# A helical minibinder for a DUF4357 domain-containing protein

Binding this site on a DUF4357 domain-containing protein from Actinomycetes meant matching two kinds of surface at once. One was a helical stretch of small and aromatic residues, where nonpolar side chains could settle. The other mixed arginines with acidic residues, so that a charge suited to one neighbor might repel the next. The starting binder was a 66-residue minibinder with three helices.

Target sequence: MPVLGVNAIRTGPAIPTSGLADNASPVFTLLHAKAGVDARAQVIGDEFTVLAGSTVRAAWSGVGSAESTQRAYAGYRAQHERLVADGSISVENGTGRVTRDIPFRSPSTAGAIALGRSCNGRIEWTWPGGTYGAWEERDIDV

Starting binder sequence: SNRERYRAAVERGDLDAQYSIVEEAVDDRLRAAGRDPARVSPRVRRYLIYRLGWALFMSIARELAA

Computed backbone of the complex, before any changes:
Amino acid sequence: MPVLGVNAIRTGPAIPTSGLADNASPVFTLLHAKAGVDARAQVIGDEFTVLAGSTVRAAWSGVGSAESTQRAYAGYRAQHERLVADGSISVENGTGRVTRDIPFRSPSTAGAIALGRSCNGRIEWTWPGGTYGAWEERDIDV
Amino acid sequence: SNRERYRAAVERGDLDAQYSIVEEAVDDRLRAAGRDPARVSPRVRRYLIYRLGWALFMSIARELAA
């Protein structure tokens, strides 16, 4: 008779700190309904990873950008274009769907790709406990 | 300077170089503060990288927009 771990869905007793190998972060959400963005991410193996099934912008917008500002974001535009070209972002009906987990170097890069514009990922990615930035800073003595 | 190298990476759209230059800048700052980057926990080092990377990118983007 299989027994499901009854404490798997609850905060249990104190876990040994020296043996804690929990690399799983909370699932962070980036929700911008007017932009059609509803994305989820998680830190997996030290990489800020946008999860498959997320909805992201279909293209880099560049909305309201001066020519010199567009120069600063050229790398982000190119990365978004590569992700569409290789099928990691599937564009349908003007919306992008993430088809597989996509690791990014930072939450700000992940957020910028998802929104198609500048994103302070430490603030914009959230979970029920707060922002990514607050979660990242937990127990850091700075 | 790391800032000049970073600006050049931004202008050519090289996101990998942008990230790597920020890593170097964090490690340089740690060493200047008397800390060994290899002995700083990966989570603390990553926190510093993300903070500096955002601040540096926005600073460069504002210069380019001016």

All structures and binding effects here were computed, and none was measured in an experiment. Each round made one swap in the working design, meaning the best design so far, and compared the variant with it.

## The loop around target Asn120

Round 1 changed binder Trp54 to Tyr. The tryptophan, on the third helix, lay against target Ser108, Cys119 and Asn120. The change was predicted to be roughly neutral for binding. Tyrosine kept only the contact with Asn120, which suggested that a smaller aromatic ring could do enough here. The working design kept Trp54.

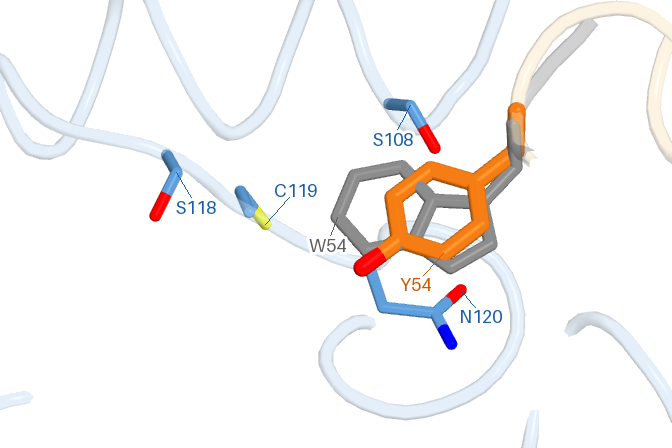
Binder Trp54 to Tyr near target Ser108, Cys119 and Asn120, with the old side chain in gray, the new one in orange and target residues in blue. Each close-up shows one of several predicted models, with close polar atoms joined by dashes; a bond that most other predictions lack is treated as absent in the text.

## The helical face and its surroundings

Round 2 changed Val10 to Asp on the binder's first helix, where the valine rested on target Ala72. The predicted effect on binding was strongly detrimental. No reliable bound arrangement emerged, so the aspartate's contacts could not be read. A likely reason was the cost of stripping water from a carboxylate to place it against an alanine methyl group. Val10 stayed.

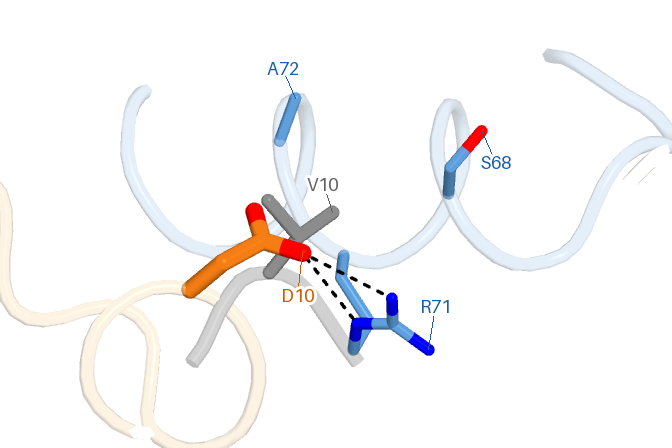
Binder Val10 to Asp, with target Ser68, Arg71 and Ala72.

Round 3 changed Leu15 to Lys on the second helix. The leucine covered target Gly75, Tyr76 and Gln79. When lysine was introduced into the working design, predicted binding declined sharply. This variant also could not be placed on the target with confidence. The shallow surface of a glycine and a tyrosine ring probably offered too little to compensate a partly buried charge, and Leu15 was retained.

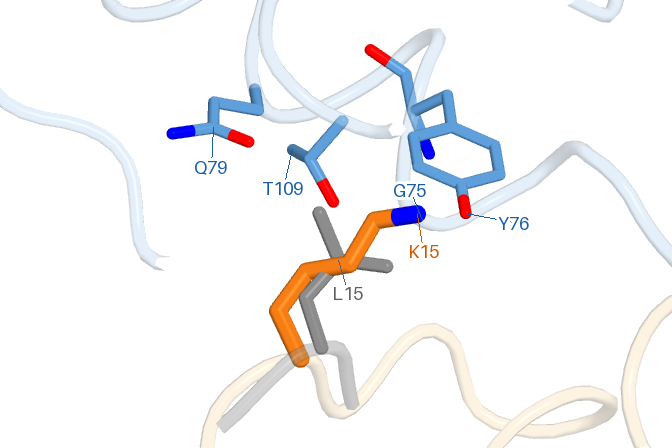
Binder Leu15 to Lys, with the variant laid onto the earlier design's pose beside target Gly75, Tyr76, Gln79 and Thr109.

Round 4 changed Ser20 to Ala, at a second-helix position with no consistent contact to the target. For the complex, this was predicted to be an affinity-neutral change. Alanine made no lasting contact either, so the swap probably had little to act on. Elsewhere, binder Arg7 was no longer close to the similarly charged target Arg71, with no evident benefit. The serine was kept.

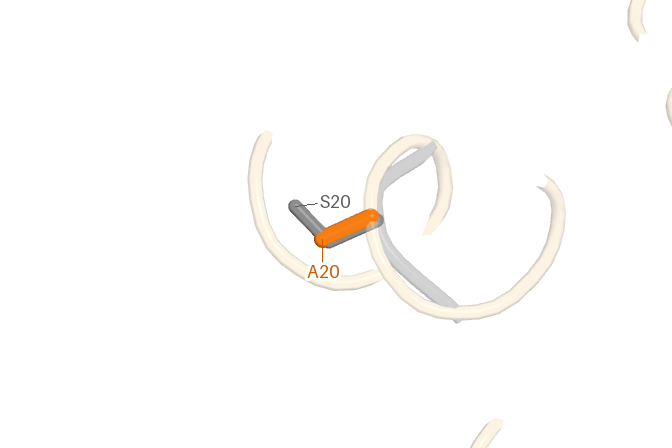
Binder Ser20 to Ala, with no target residue near enough to be drawn.

Round 5 changed Leu15 to Met, again replacing the side chain that covered target Gly75, Tyr76 and Gln79. The computed binding outlook was neutral. Methionine held on to Gly75 and Tyr76 but not Gln79. Binder Ala61 and Ala65 picked up target Thr69 and Ser68, respectively, while binder Arg43 lost touch with target Ile140. Set beside the lysine result, this implied that nonpolar character mattered more at position 15 than exact shape. Leucine remained in place.

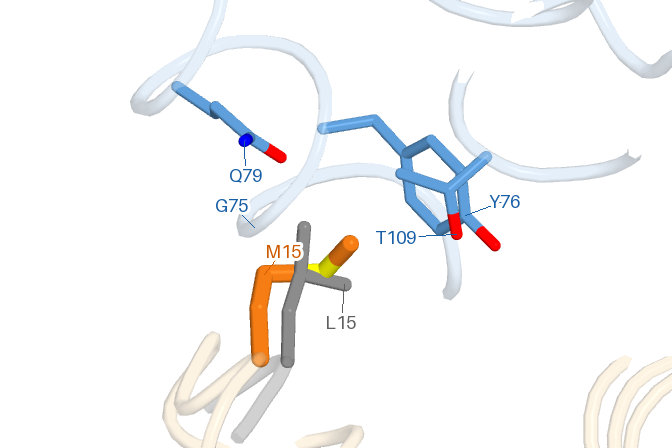
Binder Leu15 to Met, with target Gly75, Tyr76, Gln79 and Thr109.

Round 6 changed Leu64 to Gln near the end of the third helix. The leucine sat against target Ala72, and its backbone formed a hydrogen bond with target Ser68. The change was predicted to hurt binding. Glutamine only grazed Arg71 and Ala72, and the hydrogen bond was gone. Its polar amide was probably a poorer cover for the alanine, and looser packing may have released the end of the helix. The swap was dropped.

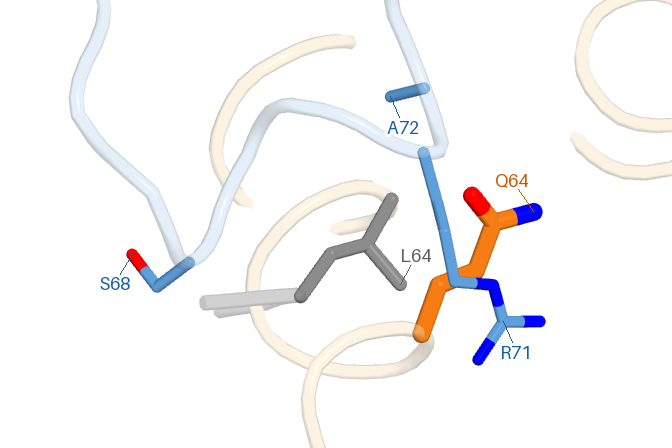
Binder Leu64 to Gln, with target Ser68, Arg71 and Ala72.

## Around target Arg105 and Pro107

Round 7 changed Tyr19 to Phe on the second helix, where the tyrosine lay along target Arg105. The modelled effect on binding was neutral. Phenylalanine made the same contact, suggesting that the ring did the work and the hydroxyl added little. Aromatic rings often pair well with arginine's flat, positively charged end. The working design kept Tyr19.

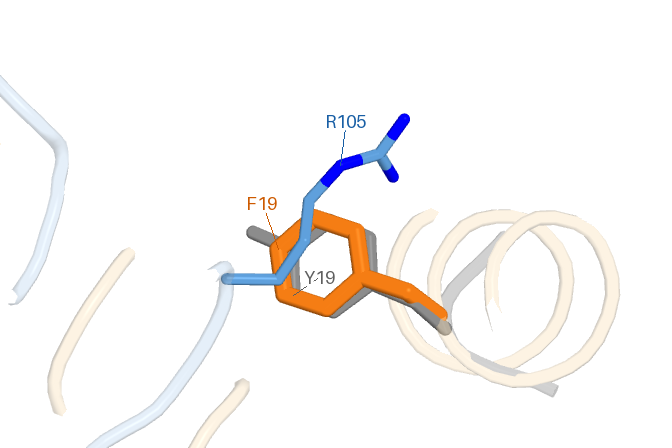
Binder Tyr19 to Phe beside target Arg105.

Round 8 changed Tyr50 to Asp on the third helix. The tyrosine hydrogen-bonded to the backbone of target Arg105 and pressed against Ser106, Pro107, Tyr132 and Glu136. With aspartate introduced, predicted binding to the target improved, and the variant became the working design.

The contacts did not explain the gain. Aspartate touched only Pro107 and Glu136, gave up the hydrogen bond and brought its negative charge close to that of Glu136. Binder Arg7 no longer lay near target Arg71, but that had also happened in variants that fared no better. Possibly the ring had crowded this spot, or an acid suited the wider neighborhood of target Arg105 and Arg122.

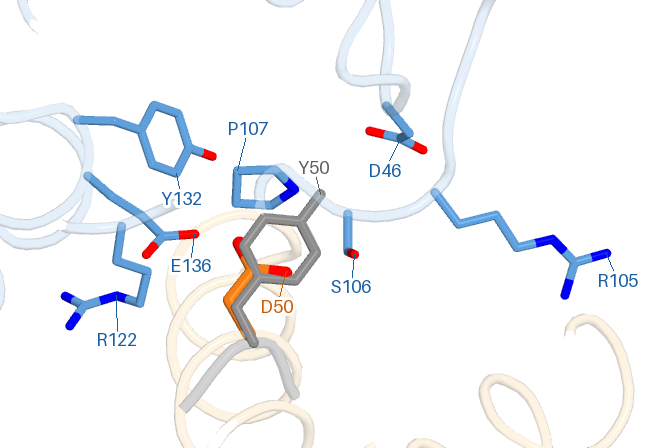
Binder Tyr50 to Asp, with target Arg105, Ser106, Pro107, Arg122, Tyr132 and Glu136.

## The flanks at target Tyr76 and Ile140

Round 9 changed Gln18 to Arg on the second helix, where the glutamine just brushed target Tyr76. For the binder now carrying Asp50, this was predicted to be an affinity-reducing change. Arginine formed a hydrogen bond to Tyr76, and binder Asp50 gained one to target Tyr132, but the binder also shifted on the target. That shift may have cost more than the new bonds returned. Gln18 was retained.

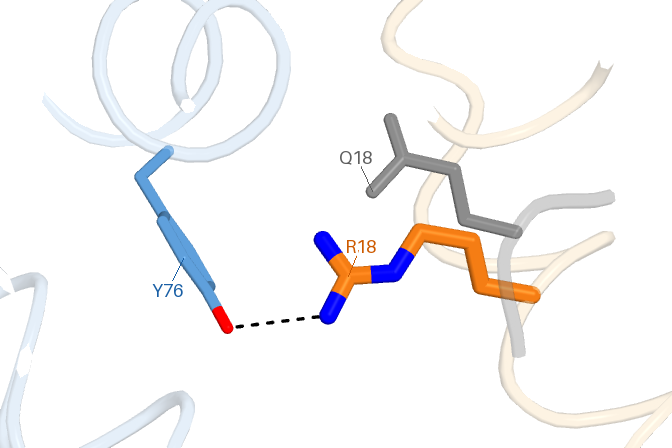
Binder Gln18 to Arg beside target Tyr76.

Round 10 changed Val44 to Leu on the third helix. The valine leaned on target Ile140. The predicted outlook for binding was essentially unchanged. Leucine met the same isoleucine and found no further partner, so either branched nonpolar side chain appeared adequate. Valine stayed.

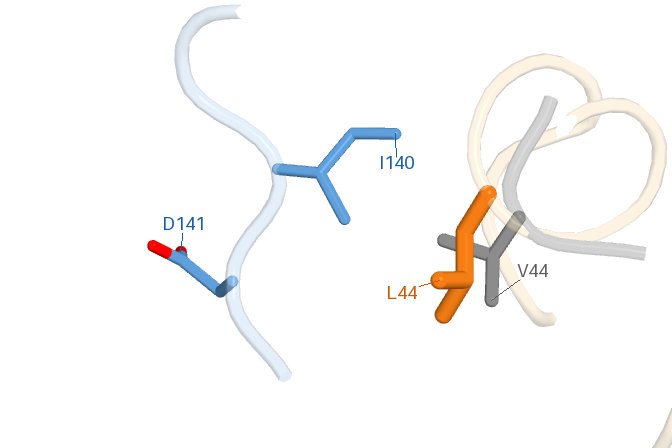
Binder Val44 to Leu, with target Ile140 and Asp141.

## Along the binder's third helix

Round 11 changed Arg51 to Gln. The binder's arginine lay against target Arg122, putting two positive charges close together. The change was computed to be about neutral for binding. Glutamine left Arg122 and touched target Pro13 instead. Relief from repulsion may have been offset by the lost packing, and the working design kept Arg51.

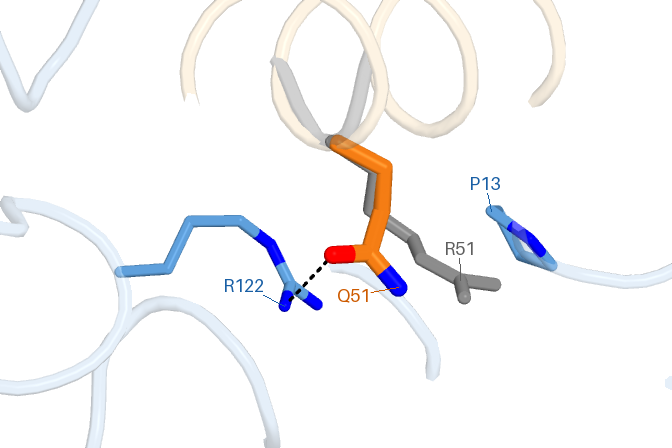
Binder Arg51 to Gln near target Pro13 and Arg122, with the old binder laid onto the new pose.

Round 12 changed Met58 to Trp. The methionine made only glancing contact with target Tyr73 and Ser118. The predicted effect on binding was detrimental. Tryptophan reached target Thr69, but binder Asp50, two helical turns away, lost its contacts with Pro107 and Glu136. The large, rigid ring may have propped the helix away from the surface. The swap was not kept.

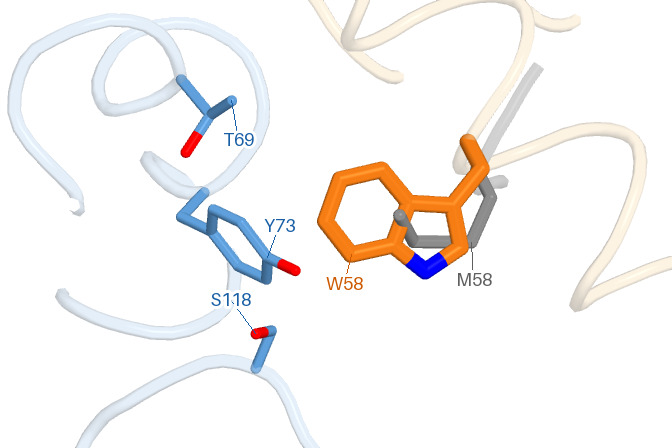
Binder Met58 to Trp, with target Thr69, Tyr73 and Ser118.

Round 13 changed Tyr47 to Ala. In the working design, this tyrosine rested on target Glu136, Glu137 and Ile140. When alanine took its place, modelled binding improved. The small side chain touched only Glu136, while binder Arg51, one turn along, gained a salt bridge with target Glu137. Removing the ring probably opened the way for that charge pair. The variant, carrying both Ala47 and Asp50, became the working design.

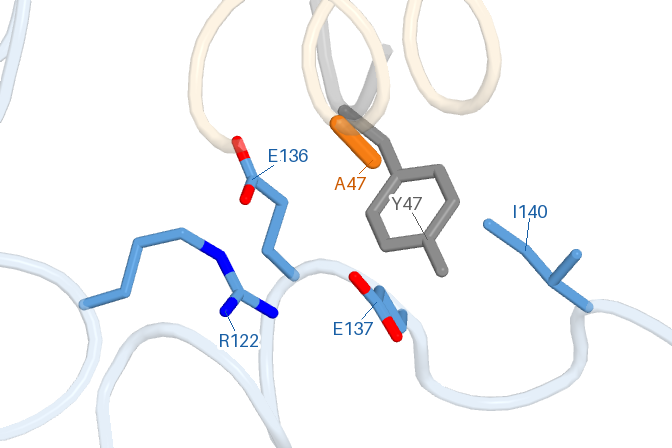
Binder Tyr47 to Ala, with target Arg122, Glu136, Glu137 and Ile140.

## Target Tyr76, Ser108 and Ile140

Round 14 changed Gln18 to Arg again, this time with Ala47 present. The glutamine still made only light contact with target Tyr76. The swap was now predicted to be affinity-neutral. Arginine formed its hydrogen bond to Tyr76 without the shift seen in round 9, so its effect seemed to depend on how the rest of the binder was seated. In neither setting did that bond bring a predicted gain, and Gln18 stayed.

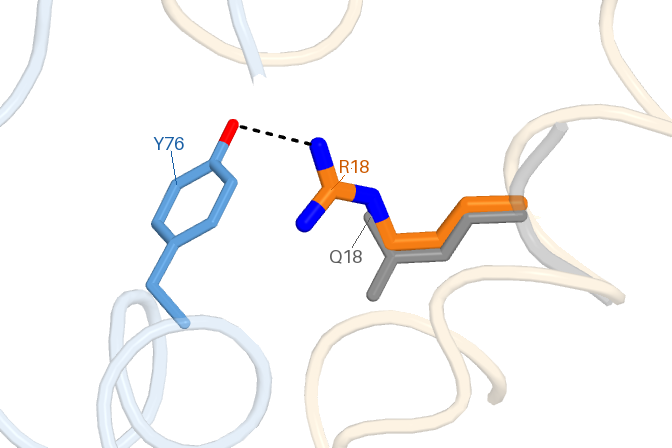
Binder Gln18 to Arg in the design carrying Ala47, beside target Tyr76.

Round 15 changed Asp50 to Glu. The aspartate by then touched target Pro107, Arg122 and the similarly charged Glu136. The computed binding outlook was neutral. The longer glutamate kept Pro107 and Arg122, left Glu136, and formed hydrogen bonds to target Ser106 and Ser108, including the Ser108 backbone. Binder Arg46 traded a hydrogen bond to the backbone of target Asp46 for a salt bridge with that residue. The new bonds may only have repaid the cost of ordering a longer side chain and displacing water. Asp50 was kept.

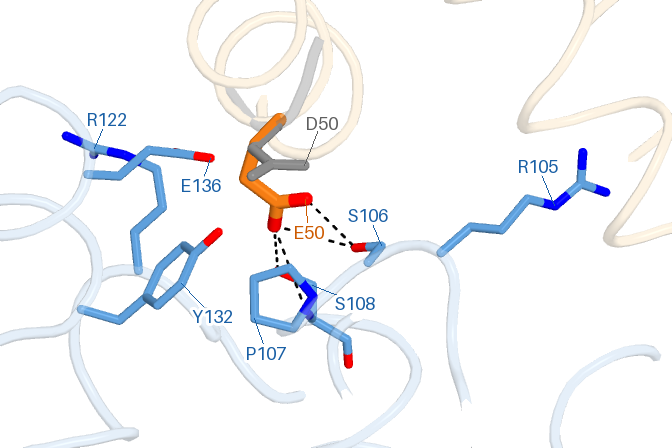
Binder Asp50 to Glu, with target Ser106, Pro107, Ser108, Arg122 and Glu136.

Round 16 changed Val44 to Leu in the design carrying Ala47, where the valine still rested on target Ile140. The change was predicted to be neutral for binding. Leucine again touched just Ile140, so removing the nearby tyrosine had apparently given the extra carbon no new use. Val44 remained.

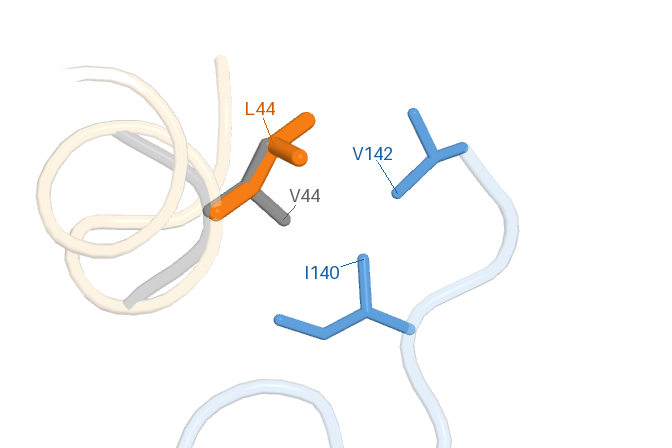
Binder Val44 to Leu in the design carrying Ala47, with target Ile140 and Val142.

## The resulting complex

The best design overall came from round 13 and differed from the start by two swaps, Tyr50 to Asp and Tyr47 to Ala. It was predicted to bind better than the starting binder, and its interface was modelled with confidence.

Final binder sequence: SNRERYRAAVERGDLDAQYSIVEEAVDDRLRAAGRDPARVSPRVRRALIDRLGWALFMSIARELAA

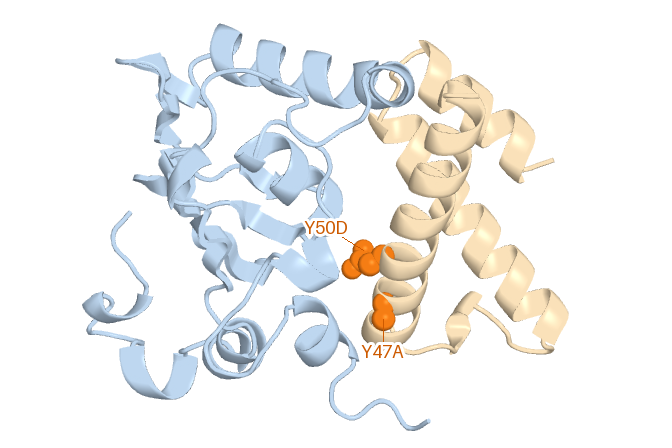
The whole final complex, with the target in pale blue, the binder in pale orange and the side chains that differ from the start as orange spheres.

## What the predictions favored at this site

On the target's helical face, the predictions favored nonpolar cover: binder Val10 and Leu64 on Ala72, and leucine or methionine at position 15 over Gly75 and Tyr76. Aspartate at 10 and lysine at 15 carried the largest predicted penalties, and glutamine at 64 was also unfavorable. Binder Phe57 lay on this face too, though it was never varied.

On the charged side, the predictions favored an acid at binder position 50 and a small residue at 47 over the original tyrosines, with Arg51 able to reach target Glu137. Either aromatic tried served at 19, against target Arg105, and at 54, against target Asn120. Valine or leucine at 44 suited target Ile140. The salt bridge from binder Asp16 to target Arg105 and the hydrogen bonds from binder Arg43 and Arg46 to the target backbone were also part of the final interface, but went untested.

Overall, the predictions favored keeping charged and polar side chains off the nonpolar contacts at binder positions 10, 15 and 64, and avoiding large rings at 47, 50 and 58. Extra hydrogen bonds from positions 18 or 50 were not enough to improve predicted binding.